# A minibinder at the strand edge of HypA

The starting design is a 92-residue minibinder that sits along an exposed strand of HypA, a bacterial hydrogenase maturation factor.

Target sequence: MHELSITEELLKTIVAKAEEAKARKISRINLVIGEYAGVVEDSVKMCFDILSQDTMAKGALLEFKRIPAEFRCRLCGHTFPSGQHALVCPKCQGWNAEVIAGNEFFIESIEVDDESQSS

Starting binder: NRRRRGRRRIPILVVVFPPGEERDLRMFMEVFEEVLEEEENEEVREQARRELREIEEGEFFIIDFDDELEDEEGLRFRERLMRRYRERRRQQ

Structure prediction before any mutation:
Amino acid sequence: MHELSITEELLKTIVAKAEEAKARKISRINLVIGEYAGVVEDSVKMCFDILSQDTMAKGALLEFKRIPAEFRCRLCGHTFPSGQHALVCPKCQGWNAEVIAGNEFFIESIEVDDESQSS
Amino acid sequence: NRRRRGRRRIPILVVVFPPGEERDLRMFMEVFEEVLEEEENEEVREQARRELREIEEGEFFIIDFDDELEDEEGLRFRERLMRRYRERRRQQ
């Protein structure tokens, strides 16, 4: 998983969208991130700070909504949240679980500022 | 100041499927097609169809609805898509 590469593509997309909307500045980026998405929130913030410096997204607030991880045991079908021993089924003690929620990573919306027009 | 034009929210959907998650991407695309076929609004269908055709190999899948024309209907499509995708994964 490459937070720099992901952040670069996300930034490119939202800047293009804001430009189409004739915005002056992106002030907020609303993201949803799962606990098991394989993406570190702080790494995305660091990459964003670096990559956004010369763009209309400079200084934008990154708002993260967290989705809890949820697993299902392939042996007995029990569903369970992440715990201390994250892939061990608490019902049957098996080690064969799959992720059924919490591997998401997406942007829901951005907030933009329009240029104040003085006549 | 009856009207302040300083801030607005742009709905957008950018979903990331990293390498090694091809099963999730395939499931997402199957759900996308199902929701697309069920959509009654022709403009939303055509926009969604264009987004689906533009999906290439890679790490990113972008769905972008025009705020000026069909903001509410586009958002409903997006919500159905994500809700059904999430449910499909839990029922596997």

Binder residues 6 to 16 pair, backbone to backbone, with the target segment from Phe105 to Asp114. The binder's fourth strand lies against the target helix bearing Thr13 and Lys17, while its third helix reaches across target Phe106 toward Glu104 and Arg72. All structures and binding effects described here are computed, not measured.

## 1. Glutamate 43 to arginine

Binder Glu43, in the second helix, has no lasting contact with HypA. With arginine there, the modelled complex seems about as tightly bound. Arg43 finds no partner either, which probably explains why reversing the charge matters little.

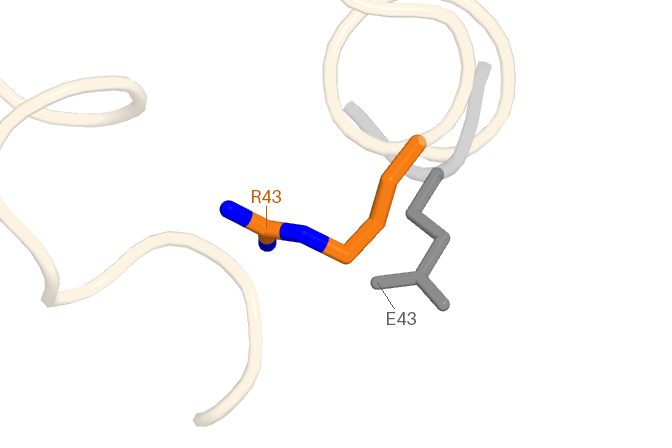
Glutamate 43 to arginine, with the old side chain gray and the new orange; target residues, otherwise blue, are too distant to appear. The close-ups each come from a single predicted structure, whose polar contacts are dashed; the discussion ignores those that don't recur across predictions.

## 2. Leucine 13 to tyrosine, arginine 90 to phenylalanine

Binder Leu13, in the second strand, rests on target Phe106. Arg90, in the third helix, forms a salt bridge with target Glu70 and touches Arg72 and Ile100. The mutant complex is predicted to be far looser than the starting one. No reliable pose emerges, so crowding at position 13 and loss of charge at 90 both remain possible causes.

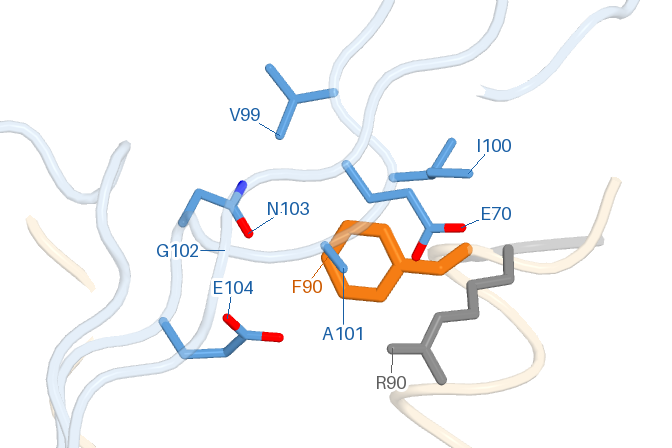
Arginine 90 to phenylalanine, laid onto the earlier pose near target Glu70 and Ile100.

## 3. Arginine 8 to tyrosine, arginine 9 to glutamine

In the binder's first strand, Arg8 contacts target Ala21, Val112 and Asp114, and Arg9 contacts Ser109 and Glu111. Predicted binding after both substitutions is on par with the start. Tyr8 keeps the packing and backbone hydrogen bond to Val112, and Gln9 lies against Glu111. The lost Asp114 salt bridge appears dispensable here.

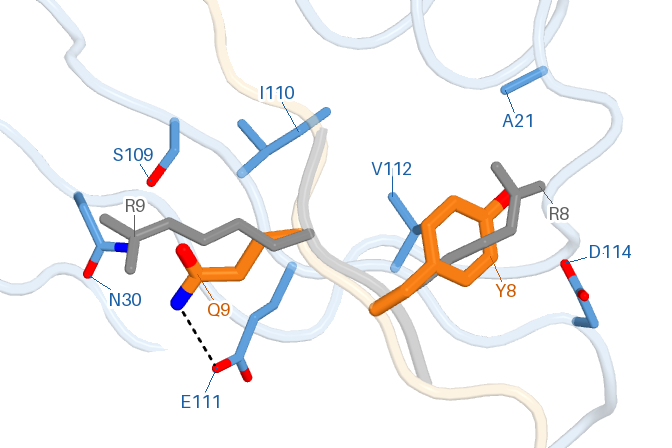
Arginine 8 to tyrosine and arginine 9 to glutamine, beside target Glu111, Val112 and Asp114.

## 4. Arginine 78 to leucine

Binder Arg78, in the third helix, hydrogen-bonds to the backbone of target Glu108. The substitution greatly boosts predicted binding, and this mutant becomes the current lead.

Leu78 has no steady target contact. Binder Ile12 gains packing against target Ile110 but loses its backbone bond to Glu108, and binder Arg86 meets target Ile67. Removing a long, charged side chain may let its surroundings settle more favorably.

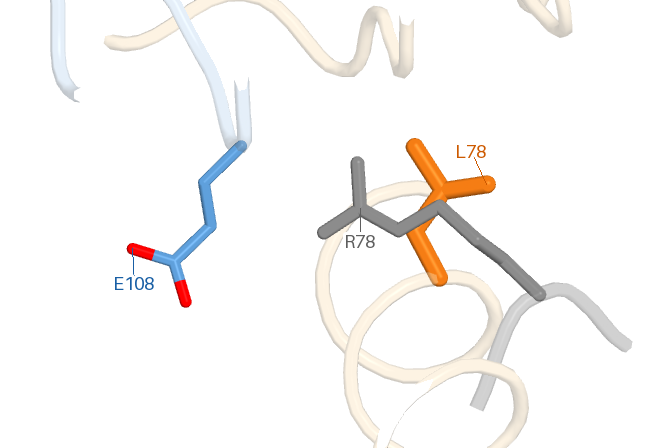
Arginine 78 to leucine, near target Glu108.

## 5. Leucine 13 to phenylalanine

Binder Leu13, which lies against target Phe106, now changes alone. For predicted binding, the substitution is very harmful. The binder cannot be placed with confidence. Both aromatic replacements accompany this result, suggesting that a ring does not fit the space leucine fills.

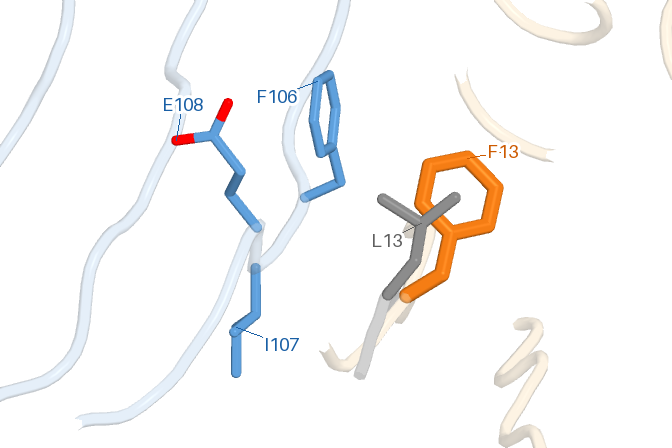
Leucine 13 to phenylalanine, beside target Phe106, Ile107 and Glu108.

## 6. Proline 19 to arginine, arginine 86 to leucine

Binder Pro19 lies in a loop without steady target contact, and Arg86, in the third helix, touches target Ile67. The call for this pair is that predicted binding is sharply down. Arg19 finds no partner, and Leu86 lies against target Glu104. A more flexible loop or a lost positive charge near that glutamate could be responsible.

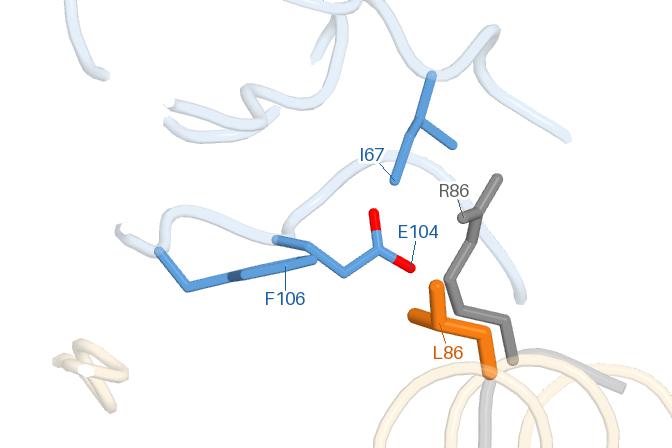
Arginine 86 to leucine, among target Ile67, Glu104 and Phe106.

## 7. Arginine 89 to leucine

From the third helix, binder Arg89 hydrogen-bonds to target Val99 and Asn103, rests on Ile100 and forms a salt bridge with Glu104. With leucine, the modelled complex seems far more loosely bound. Leu89 only grazes target Arg72, Ile100 and Asn103. A short hydrocarbon side chain apparently cannot replace arginine's polar network.

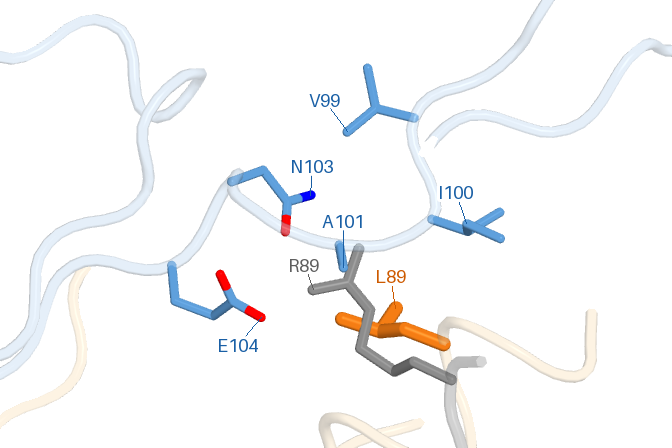
Arginine 89 to leucine, facing target Ile100, Asn103 and Glu104.

## 8. Arginine 80 to glutamate

Binder Arg80, also in the third helix, makes no persistent target contact. The mutant complex is predicted to be about as tight as with the current lead. Glu80 also stays clear of HypA. The salt bridge from binder Asp64 to target Lys17 disappears, seemingly at little cost.

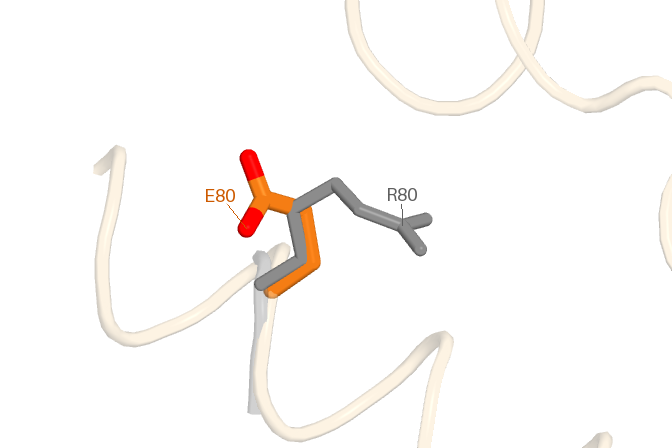
Arginine 80 to glutamate, with no target residue close enough to draw.

## 9. Methionine 82 to phenylalanine

Binder Met82 reaches from the third helix onto target Phe106. Predicted binding after the substitution is far worse than that of the current lead. There is no dependable pose to inspect, but flexible methionine may fit around Phe106 where a rigid ring cannot.

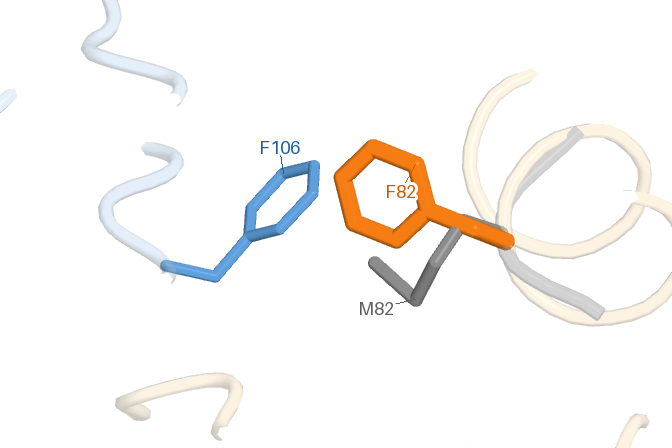
Methionine 82 to phenylalanine, laid onto the earlier pose beside target Phe106.

## 10. Arginine 8 to lysine, valine 16 to asparagine

Binder Arg8 engages target Ala21, Val112 and Asp114, while Val16, in the second strand, meets target Phe105 through both backbone and side chain. Together the substitutions reduce predicted binding.

Lys8 retains only the Val112 contacts, and Asn16 keeps its backbone bond but no longer packs against Phe105. Since mutant 3 tolerates the same losses at position 8, the polar asparagine is the likelier cause, although it is not tested alone.

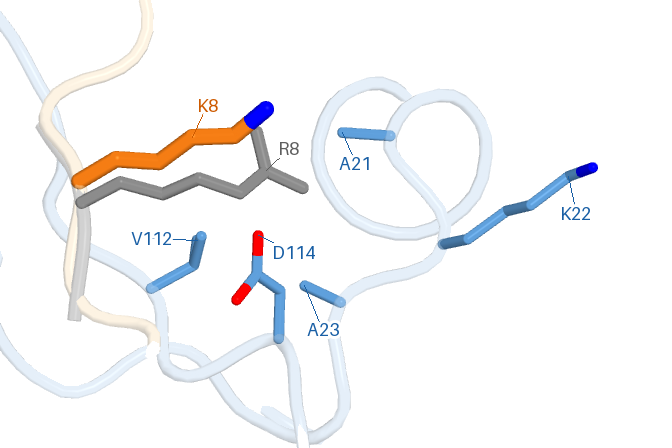
Arginine 8 to lysine, near target Ala21, Val112 and Asp114.

## 11. Glutamate 59 to tyrosine, glutamine 91 to arginine

Binder Glu59, in the fourth strand, has no steady target partner, and Gln91, ending the third helix, just brushes target Arg72. For predicted binding, the pair is highly beneficial, and both join Leu78 in the current lead.

Neither new side chain adds a contact. Instead, the binder's third strand engages the target helix: Arg49 forms a salt bridge with target Glu20, despite nearing the like-charged Lys17, and Arg53 hydrogen-bonds to target Thr13. Some packing is lost elsewhere. The gain appears indirect and cannot be assigned to either substitution.

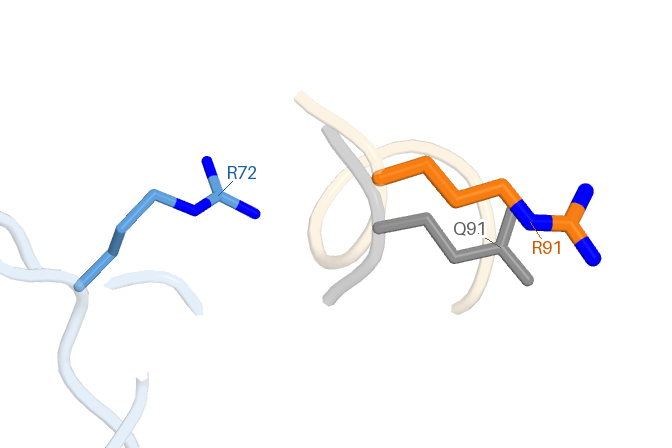
Glutamine 91 to arginine, near target Arg72.

## 12. Aspartate 67 to isoleucine

Binder Asp67 sits in a loop near the like charge of target Glu20. The call here is that predicted binding falls steeply. The isoleucine rests on target Ala21, but binder Arg49 and Arg53 lose their hold on the target helix, which may outweigh any relief from repulsion.

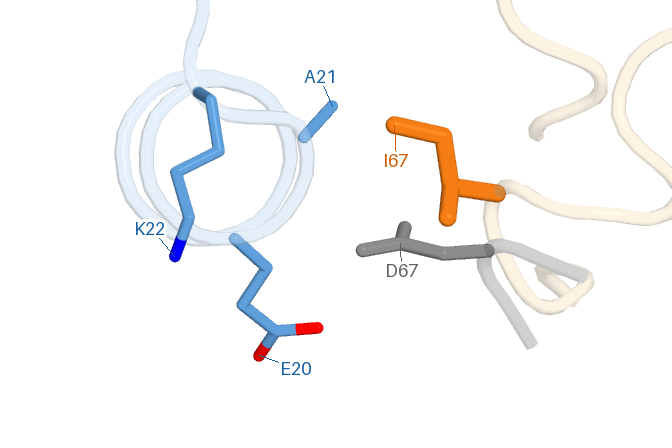
Aspartate 67 to isoleucine, beside target Glu20, Ala21 and Lys22.

## 13. Isoleucine 12 to leucine, valine 16 to phenylalanine

Binder Ile12, between the first two strands, touches target Lys17 and Ile110, while Val16 touches target Ile6 and Phe105. With both substitutions, the modelled complex seems about as tightly bound. These contacts persist, and Leu12 adds packing against target Ile14 and a backbone bond to Ser109. Both sites seem to accept other hydrophobic shapes, but the current lead stands.

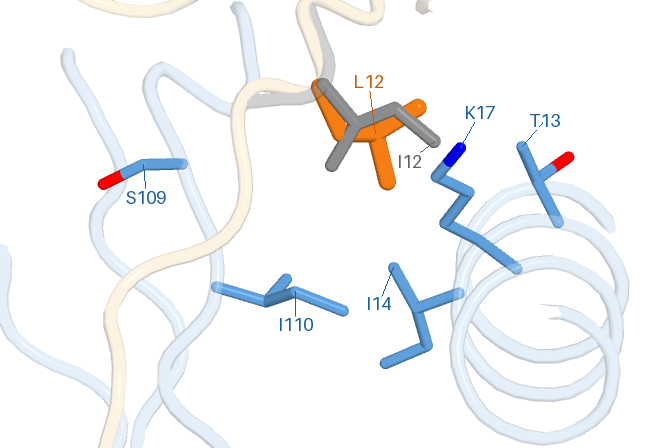
Isoleucine 12 to leucine, among target Ile14, Lys17, Ser109 and Ile110.

## 14. Aspartate 64 to proline

Binder Asp64, in the fourth strand, packs and forms a salt bridge with target Lys17, close to Glu20. The mutant complex is predicted to be looser than with the current lead. Pro64 scarcely reaches Lys17. Because mutant 8 tolerates losing the bridge, reduced packing or proline's poor fit in a strand may matter more.

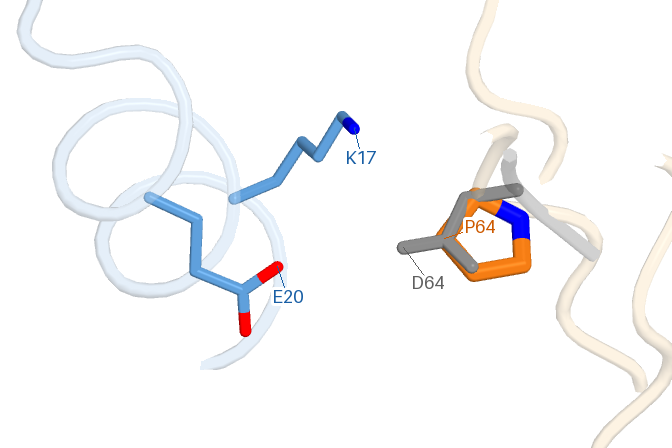
Aspartate 64 to proline, near target Lys17 and Glu20.

## 15. Arginine 9 to glutamine, phenylalanine 65 to tyrosine

Binder Arg9 lies on target Ser109 and Glu111, and the backbone of Phe65, in the fourth strand, hydrogen-bonds to target Lys17. Predicted binding after these substitutions is far worse than that of the current lead.

Gln9 hydrogen-bonds to Ser109, but binder Tyr65, Arg49 and Arg53 lose their helix contacts. The tolerance of Gln9 in mutant 3 points tentatively toward the tyrosine, though that design differs elsewhere.

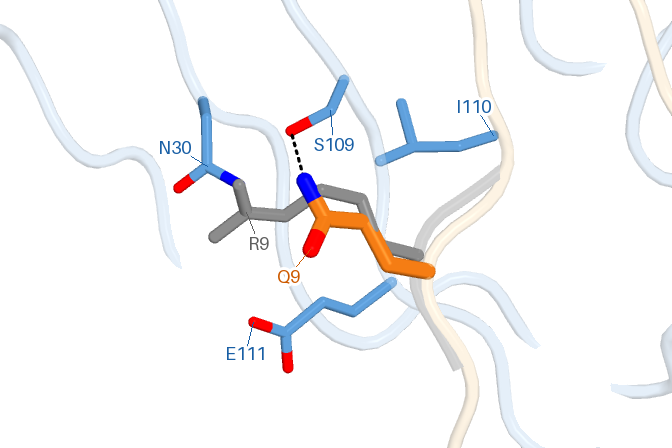
Arginine 9 to glutamine, beside target Ser109 and Glu111.

## 16. Arginine 89 to leucine

This substitution now enters the design carrying Tyr59 and Arg91, where binder Arg89 engages target Arg72, Val99, Ile100, Asn103 and Glu104. Its effect is to cut predicted binding severely. Leu89 only skims the last three, and binder Arg49 and Arg53 also disengage. Agreement with mutant 7 suggests that the site needs arginine's reach and polarity.

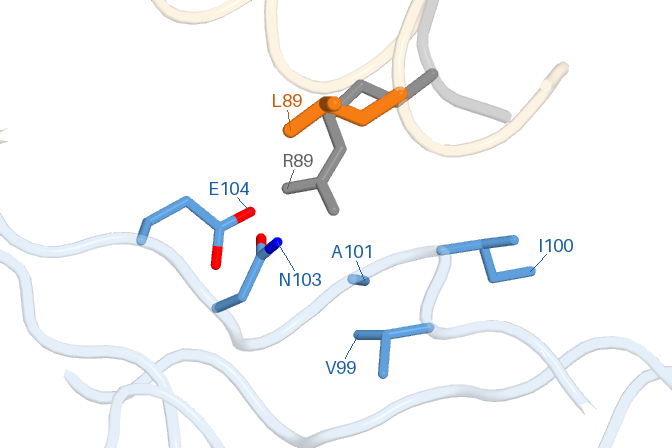
Arginine 89 to leucine, beside target Val99, Ile100, Asn103 and Glu104.

## 17. Isoleucine 55 to leucine

Binder Ile55, in the loop after the third strand, leans on target Glu9. For predicted binding, leucine is very harmful. Leu55 makes no steady contact, and binder Arg49 and Arg53 release the target helix. Isoleucine's branching near the backbone may help position this segment.

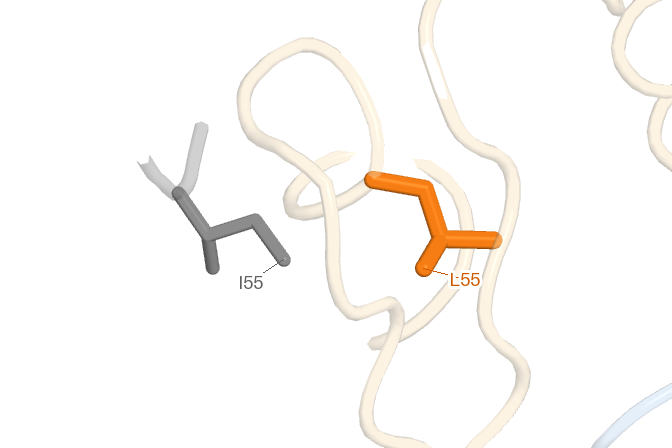
Isoleucine 55 to leucine, with the old binder laid onto the new pose and no target residue close enough to draw.

## What HypA asks of a binder

The best design is mutant 11, which combines arginine 78 to leucine, glutamate 59 to tyrosine and glutamine 91 to arginine. It is predicted to bind far better than the start, with a confidently modelled interface.

Final binder: NRRRRGRRRIPILVVVFPPGEERDLRMFMEVFEEVLEEEENEEVREQARRELREIEEGYFFIIDFDDELEDEEGLRFLERLMRRYRERRRRQ

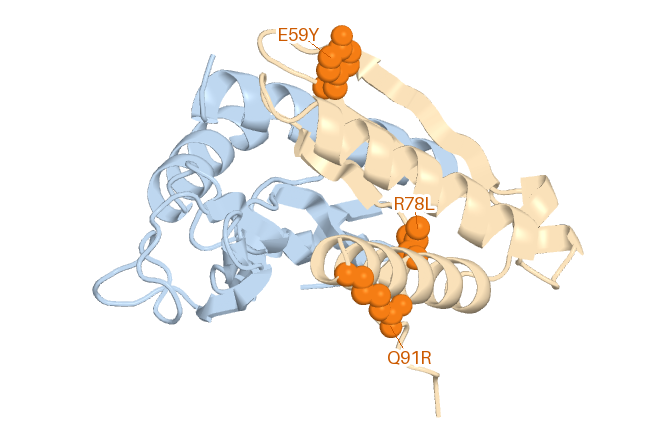
The final complex, with HypA pale blue, the binder pale orange and side chains that differ from the start as orange spheres.

The predictions favor backbone pairing along HypA's exposed strand, supported by hydrophobic side chains at binder positions 10 and 12 to 16. Positions 12 and 16 accept some change of shape, though a polar residue at 16 is suspect. Against target Phe106, the models prefer binder Leu13 and Met82 to aromatic rings.

In the binder's third helix, they favor arginine at 89 for the polar network around target Asn103 and Glu104, but leucine over arginine at 78. Along the target helix, they favor keeping binder Ile55, Asp64, Asp67 and probably Phe65, with Tyr59 and Arg91 retained as a pair. Proline at 64 is best avoided, as are changes that dislodge binder Arg49 and Arg53, whose release repeatedly accompanies much weaker predicted binding.